Antibody variants against a plant PDZ domain-containing protein

The target is a PDZ domain-containing protein from a flowering plant (Mesangiospermae), possibly a single domain of it.

Target sequence: MKVWAADGLSFAVPIDSIVKIVENFKKNGRVVRPWLGLKMLDLNPMIIAQLKERSSSFPDVKNGVLVPMVTPGSPAERAGFRPGDVVVEFDGKLVESIKEIIDIMGDKVGVPFKVLVKRSNNVTVSLTVIPEEADSSR

Starting antibody Fv: VH: QVELVQSGAEVKKPGESLKISCKGSGYNFTDDLIGWVRQAPGKGLEWMGIIDPEDNIIRYSPSFQGQVTISADKSISTAYLQWSSLKASDTAMYYCATMIPLRLVPSYWGQGTLVTVSS VL: DIALTQPASVSGSPGQSITISCTGTSSDVGLINSVSWYQQHPGKAPKLMIYDVSKRASGVSNRFSGSKSGNTASLTISGLQAEDEADYYCSSYIMELTLTVFGGGTKLTVL

In silico complex, binder last:
Amino acid sequence: MKVWAADGLSFAVPIDSIVKIVENFKKNGRVVRPWLGLKMLDLNPMIIAQLKERSSSFPDVKNGVLVPMVTPGSPAERAGFRPGDVVVEFDGKLVESIKEIIDIMGDKVGVPFKVLVKRSNNVTVSLTVIPEEADSSR
Amino acid sequence: QVELVQSGAEVKKPGESLKISCKGSGYNFTDDLIGWVRQAPGKGLEWMGIIDPEDNIIRYSPSFQGQVTISADKSISTAYLQWSSLKASDTAMYYCATMIPLRLVPSYWGQGTLVTVSS
Amino acid sequence: DIALTQPASVSGSPGQSITISCTGTSSDVGLINSVSWYQQHPGKAPKLMIYDVSKRASGVSNRFSGSKSGNTASLTISGLQAEDEADYYCSSYIMELTLTVFGGGTKLTVL
């Protein structure tokens, strides 16, 4: 598996993914997949150490979710996400993992989420992202 | 053993289209990003852009945005560089290279594809 | 405006040490913090020599070393040998811009 996470969705075990899809269909009458346009990576101490070695400007974090790439034309790009951002809060809740972000976002499309990121040189930035419905090609 | 094998040399005329390929083997093709580098005859290395073969997300160098198309087909472990209308100034050697996501350094390089565009 | 500047050429005699510089045009994006160095012989693909400023790639002689000071990265080749004659490129990847930059290249001549 690539070190980068897929856009907006966890690395689902096949059985768990099927259960979530069926439950969304039962609740909403169709499958709803929110999309942000972020590549995400759960940080751990070893990854943080490697990133700090390469860049002295990498933010001073103990954990969080790195954004190594932002999809052009995406909700995340429009919200002001930049490659190298570290998500530390999502919708007012501290987050340490991609799973927590996905759980908070749920199936909400068109709903603004406040996101707190740590950026180069320890700058803290508050962003507002509005997820769009993922298309079938995703 | 990581290996990138590029398609053979091309001789083209201005206005023609071209698609060259870069086939990866010896590793899981979608584990790494693929970058493209141009080197005009007798000139230096120029970064063209990067693609993630897993989902085909592309970032072009500003100098090449709109000038070429980068793509990949992960089912055959192949990345592509293509032009819709070649110019004489496209004459160059073109390299593909792997980029390990966290290292983000061109590491393993293909052998190069020489593209010659002349009237 | 983001560029890495190298001298066009350098020369040295066998057994000497030489240094190739790579200077960034903007210090506020940390351009030289992740510098890599590539060796390219005529007709061959570039070969990664140094990454992350000072780390040698696998199989690279300890005669090659990298360093930085201020906004300049340096490649030093000690005990210069004829096979070191090649073009050398510095490069950096800037995650915040999703951008790789190459220096203009330096031709090393061994006299």

Numbering runs sequentially along each chain. Antibody residues are marked VH or VL, and unmarked residues belong to the target. The site combines a helix bearing Ile47, Gln50, Glu53 and Arg54 with loops carrying Lys39, Leu41, Ser55 to Ser57, Pro68 to Pro72, and Pro83. At the start, CDR-H2 faces Lys39, CDR-H3 reaches Leu41 and Ile47, and the VL loops meet Arg54 and Pro83. All structures and outcomes here are computed predictions, and none has been measured.

1. Aspartate in place of VL Gly30, in CDR-L1, ranks better than the start. Glycine has no steady partner, whereas aspartate rests against Ser55 and hydrogen bonds to Ser55, Ser56 and the Ser56 backbone. A short polar side chain seems well matched to this hydroxyl-rich loop. The variant becomes the parent sequence, on which the next swaps are made.

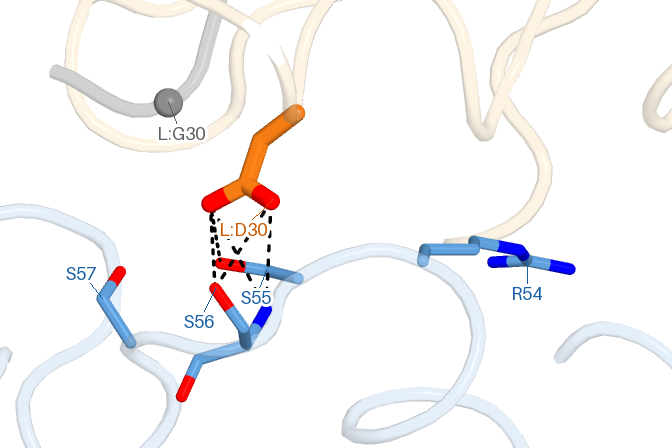
Aspartate (orange) in place of VL Gly30 (gray), with target Arg54, Ser55, Ser56 and Ser57 in blue. Dashes in these pictures mark polar contacts in a single prediction; the description keeps to bonds found in a majority of the models.

2. Proline in place of VH Asp31 (CDR-H1) and tyrosine in place of VH Asp52 (CDR-H2) are together predicted to be severely damaging. In the parent, VH Asp31 only grazes the target's N-terminus, while VH Asp52 forms salt bridges with Lys2 and Lys39. The variant cannot be placed reliably on the target, so its contacts are unknown. Lost charge pairing is a plausible cause, though proline may also distort its loop. Neither swap is kept.

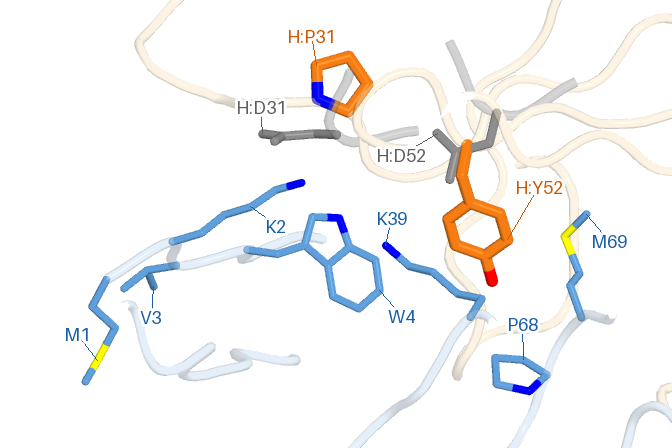
Tyrosine in place of VH Asp52 and proline in place of VH Asp31, with target Lys2, Trp4, Lys39 and Met69.

3. Glutamate in place of VH Asp55 (CDR-H2), with glycine in place of VL Ser34 (CDR-L1), is predicted to boost binding. Neither new residue makes much contact: the glutamate brushes Leu38 and Lys39, and the glycine brushes Arg54. As the antibody shifts, VH Glu54 takes over the Lys39 salt bridge from VH position 55, VH Leu33 meets Met69, and VH Leu102 trades Trp4 for Ile47. Hydrogen bonds to Lys2 and Ser120 disappear. The benefit may come from this reseating, and both swaps carry forward.

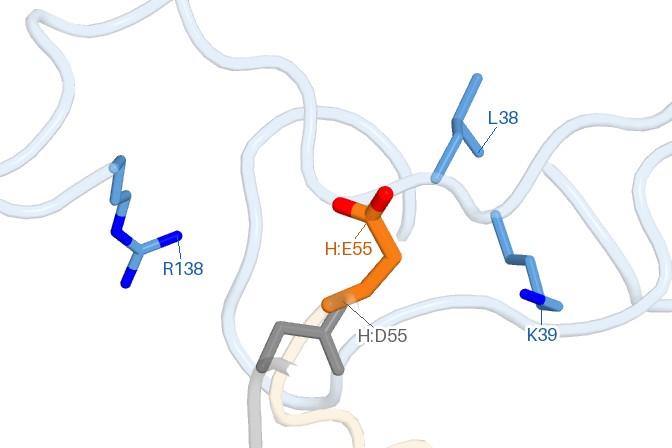
Glutamate in place of VH Asp55, with target Leu38, Lys39 and Arg138.

4. This step puts tryptophan in place of VH Arg103 (CDR-H3) and leucines in place of VL Glu96 and VL Thr98 (CDR-L3), and it ranks far worse. Tryptophan lies against Phe11 and Gln50, where arginine only skimmed Arg54. VL Leu98 adds Pro83 to the existing Met69 contact, and VL position 96 stays peripheral. The pose moves, however, and contacts with Ile47, Leu66 and Pro72 are lost, which may outweigh the new packing. The parent sequence stands.

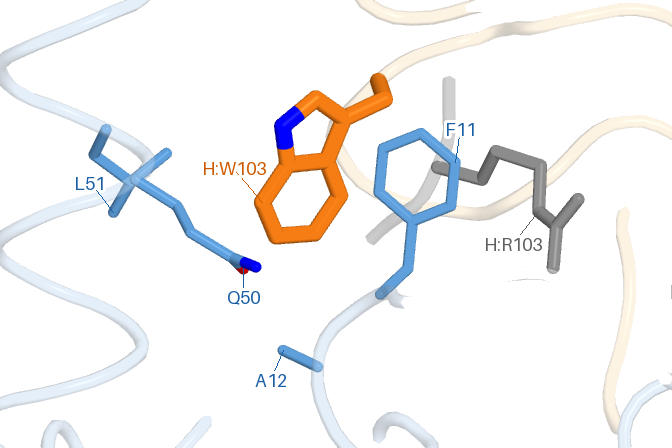
Tryptophan in place of VH Arg103, with target Phe11 and Gln50 and the parent overlaid on the new pose.

5. With glutamines in place of VH Glu54 and VH Arg103, and tyrosine in place of VL Met95 (CDR-L3), the antibody is expected to be a weaker binder. Neutral VH Gln54 loses the salt bridge to Lys39, while VH Gln103 finds Phe11. Tyrosine keeps Gly84 and reaches Pro68 but gives up methionine's contacts with Leu66 and Pro83. The shifted pose also separates VH Leu102 from Ile47. Any of these losses could matter, and all the swaps are dropped.

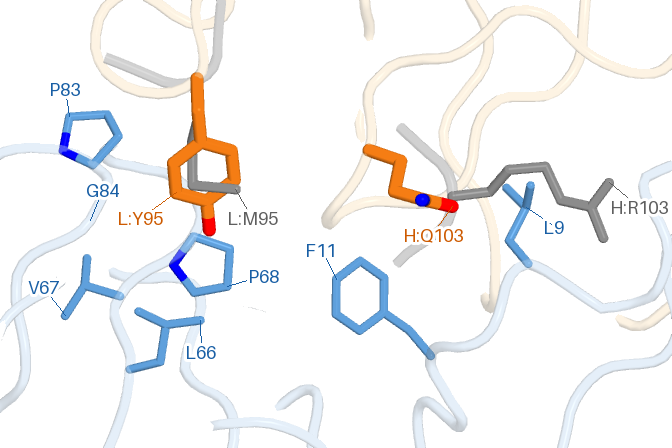
Tyrosine in place of VL Met95 and glutamine in place of VH Arg103, with target Phe11, Leu66, Pro68 and Pro83 and the parent overlaid on the new pose.

6. Phenylalanine in place of VH Ile58 (CDR-H2) and aspartate in place of VL Asn33 (CDR-L1) make binding much less likely, by the model. VH position 58 remains marginal. The asparagine lay against Arg54, but the aspartate hardly reaches it, despite their opposite charges. In the altered pose, the salt bridges from VH Glu54 to Lys39 and from VL Asp52 to Arg54 break, which probably contributes. The parent sequence is unchanged.

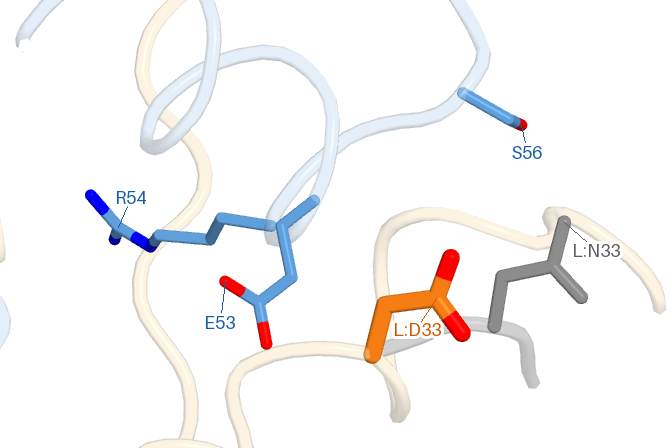
Aspartate in place of VL Asn33, with target Glu53, Arg54 and Ser56.

7. In CDR-H3, leucine in place of VH Pro101 and phenylalanines in place of VH Leu102 and VH Leu104 are predicted to be advantageous. VH positions 101 and 104 previously made only glancing contact. Now VH Leu101 lies against Lys39, Leu41 and Pro68, and VH Phe104 covers Pro68 and Met69. VH Phe102 retains Ile47 and the backbone hydrogen bond to Arg54 while adding Leu41 and Gln50. Fuller coverage of this largely nonpolar surface likely helps, though the pose also moves and no swap is isolated. All join the parent sequence.

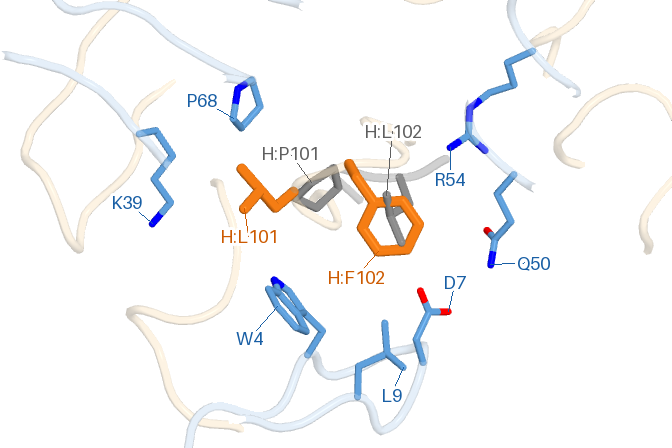
Phenylalanine in place of VH Leu102 and leucine in place of VH Pro101, with target Lys39, Gln50, Arg54 and Pro68.

8. Tryptophan in place of VL Asp52, in CDR-L2, is predicted to be tolerated, ranking about level with the parent. Aspartate pairs with Arg54 but sits near the like charge of Glu53. Tryptophan removes both interactions and leans on Gln50 and Arg54. As the pose adjusts, backbone hydrogen bonding to Arg54 passes from VH Phe102 to VL Asp30 and VL Tyr93. Gains and losses appear to cancel, and the aspartate stays.

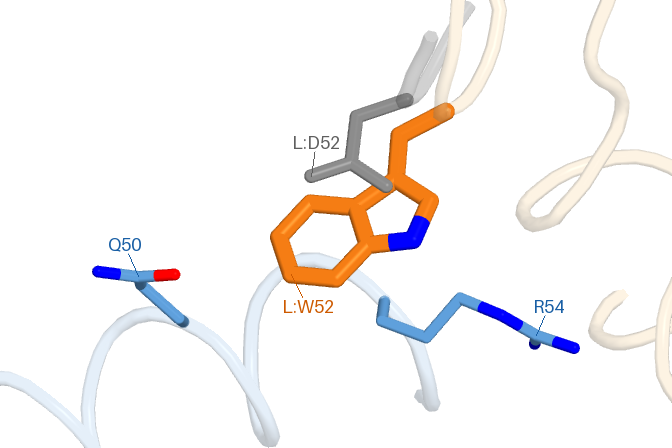
Tryptophan in place of VL Asp52, with target Gln50 and Arg54.

9. Proline in place of VH Ile100 and leucine in place of VH Phe102, both in CDR-H3, give what is expected to be a stronger binder. Proline gives up isoleucine's contacts with Trp4 and Ala6. The restored leucine holds Ile47 and the backbone hydrogen bond to Arg54 but lets go of Leu41 and Gln50. In the new pose, VL Met95 gains Pro68 as VH Leu101 loses it. These contacts do not explain the improvement, although proline might steady the loop. Both swaps carry forward.

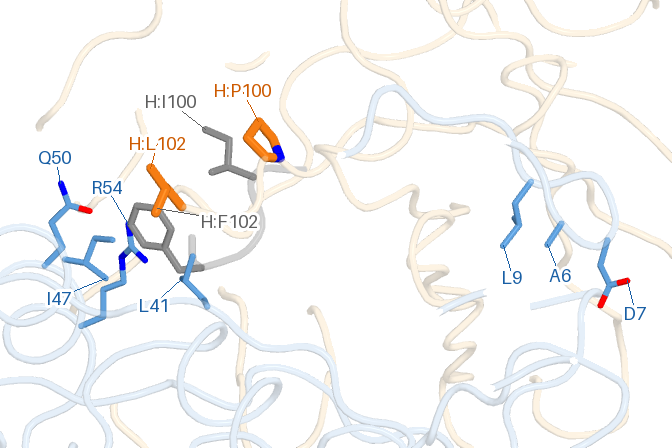
Leucine in place of VH Phe102 and proline in place of VH Ile100, with target Ala6, Leu41, Ile47, Gln50 and Arg54.

10. Asparagine in place of VL Asp30 ranks about the same as the parent sequence. The amide reproduces aspartate's contact with Ser55 and its hydrogen bonds to the side chain and backbone of Ser56. This suggests that hydrogen bonding matters more here than negative charge. The parent keeps aspartate.

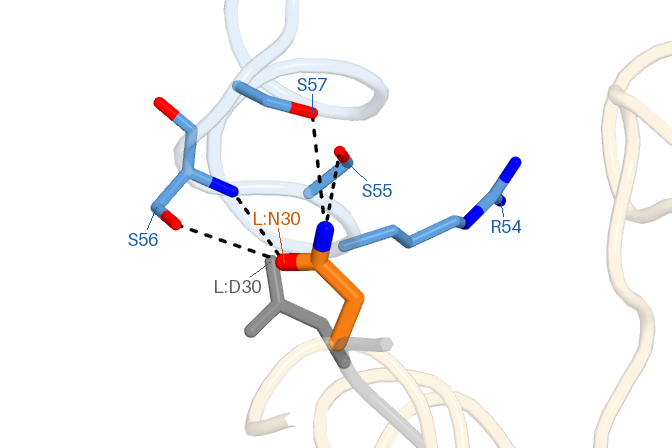
Asparagine in place of VL Asp30, with target Arg54 through Ser57.

11. Tyrosine in place of VL Asp52 is predicted to diminish binding. The salt bridge to Arg54 gives way to ring packing against Gln50 and Arg54, plus a hydrogen bond to Gln50. These apparently fall short of replacing the charge pair. Tryptophan may have compensated better through its larger ring and shifted pose, though it was tried on a different parent. The swap is set aside.

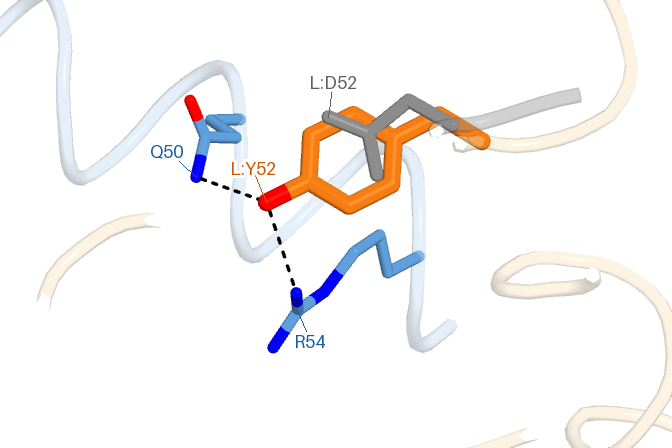
Tyrosine in place of VL Asp52, with target Gln50 and Arg54.

12. With tyrosine in place of VH Ile57, in CDR-H2, the design ranks far worse. Isoleucine sits among Lys39, Met69 and Thr71. Tyrosine leaves Lys39 and lies along Met69 to Pro72, while VH Arg59 loses Pro72 and VL Thr98 loses Met69. The longer ring seems to displace its neighbors from a surface that a compact side chain lets them share. Isoleucine is retained.

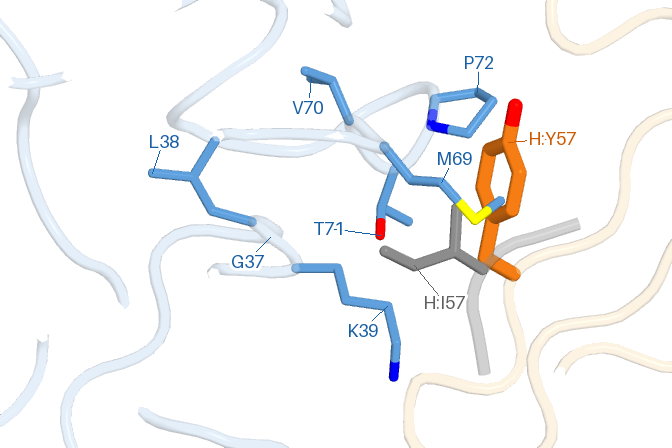
Tyrosine in place of VH Ile57, with target Lys39 and Met69 through Pro72.

13. Tryptophan in place of VH Ile50 and tyrosine in place of VH Glu55 (both CDR-H2), with proline in place of VH Phe104, are predicted to diminish binding sharply. Tryptophan settles against Met69 and tyrosine maintains contact with Lys39, but proline loses the ring's hold on Pro68. The antibody shifts, and CDR-H3 loses its leucine contacts with Leu41 and Ile47 and the VH Leu102 backbone hydrogen bond to Arg54. That disruption is a likely cause, though it cannot be assigned to one swap. None is kept.

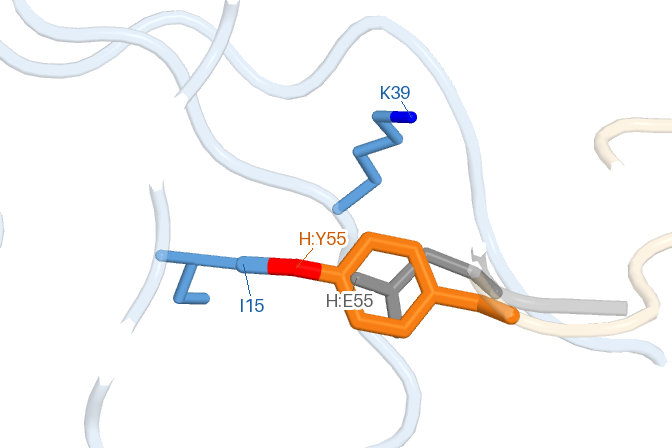
Tyrosine in place of VH Glu55, with target Ile15 and Lys39 and the parent overlaid on the new pose.

14. Asparagine in place of VL Asp30, combined with leucine in place of VL Gly34, leaves the antibody far less likely to bind, by the model. Leucine presses on Arg54, which glycine scarcely reached. The pose changes, VL position 30 leaves the serine loop, VL Asn33 loses Arg54, and the CDR-H3 leucines leave Leu41 and Ile47. Because asparagine alone is tolerated on this parent in step 10, the leucine is the probable cause, perhaps by crowding Arg54. The parent sequence stands.

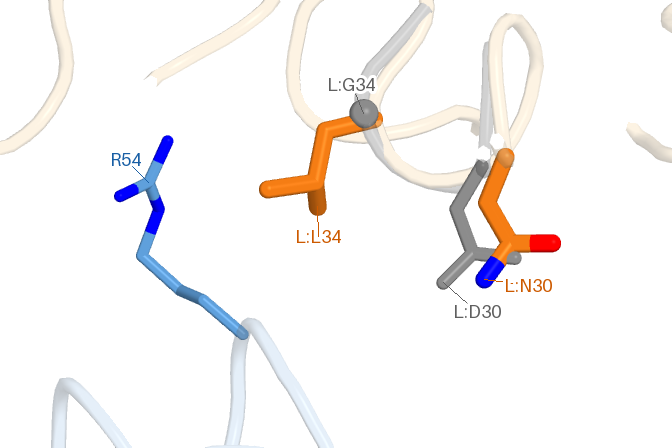
Asparagine in place of VL Asp30 and leucine in place of VL Gly34, with target Arg54 and the parent overlaid on the new pose.

The best design overall comes from step 9. It ranks far better than the start and has a confidently predicted interface. It differs from the start by VH Glu55, VH Pro100, VH Leu101, VH Phe104, VL Asp30 and VL Gly34.

Final sequence: VH: QVELVQSGAEVKKPGESLKISCKGSGYNFTDDLIGWVRQAPGKGLEWMGIIDPEENIIRYSPSFQGQVTISADKSISTAYLQWSSLKASDTAMYYCATMPLLRFVPSYWGQGTLVTVSS VL: DIALTQPASVSGSPGQSITISCTGTSSDVDLINGVSWYQQHPGKAPKLMIYDVSKRASGVSNRFSGSKSGNTASLTISGLQAEDEADYYCSSYIMELTLTVFGGGTKLTVL

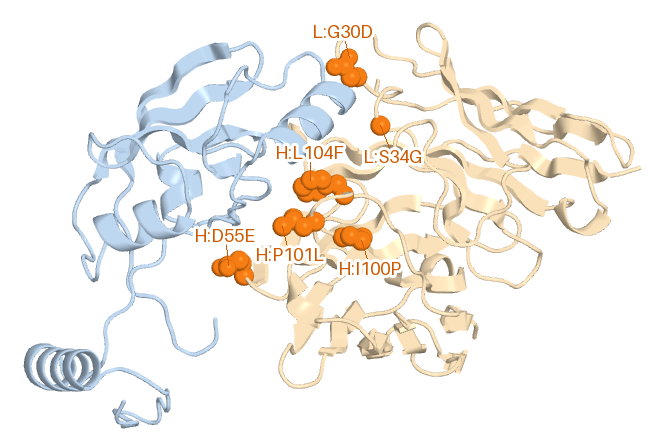
The final complex, with the target pale blue, the antibody pale orange and side chains that differ from the start as orange spheres.

The predictions favor a binder that meets Lys39 and Arg54 with acidic side chains: VH Asp52 and VH Glu54 for the lysine, and VL Asp52 for the arginine, where tryptophan is tolerated but tyrosine ranks worse. At Ser55 and Ser56, they favor a short hydrogen-bonding residue at VL position 30, either aspartate or asparagine.

Across the nonpolar surface, the favored arrangement has VH Leu101 on Leu41, VH Phe104 on Pro68, and VH Leu102 on Ile47 with its backbone bonded to Arg54. Compact VH Ile57 shares Met69 with VH Leu33 and VL Thr98, and flexible VL Met95 spans Leu66, Pro68, Pro83 and Gly84. Much of this support comes from combined swaps, so it applies more to the arrangement than to any single residue.

The predictions argue most directly against tyrosine at VH position 57 and bulk at VL position 34. They also disfavor combinations that remove an acidic partner of Lys39 or pull CDR-H3 off Ile47, even when a larger side chain gains contacts of its own.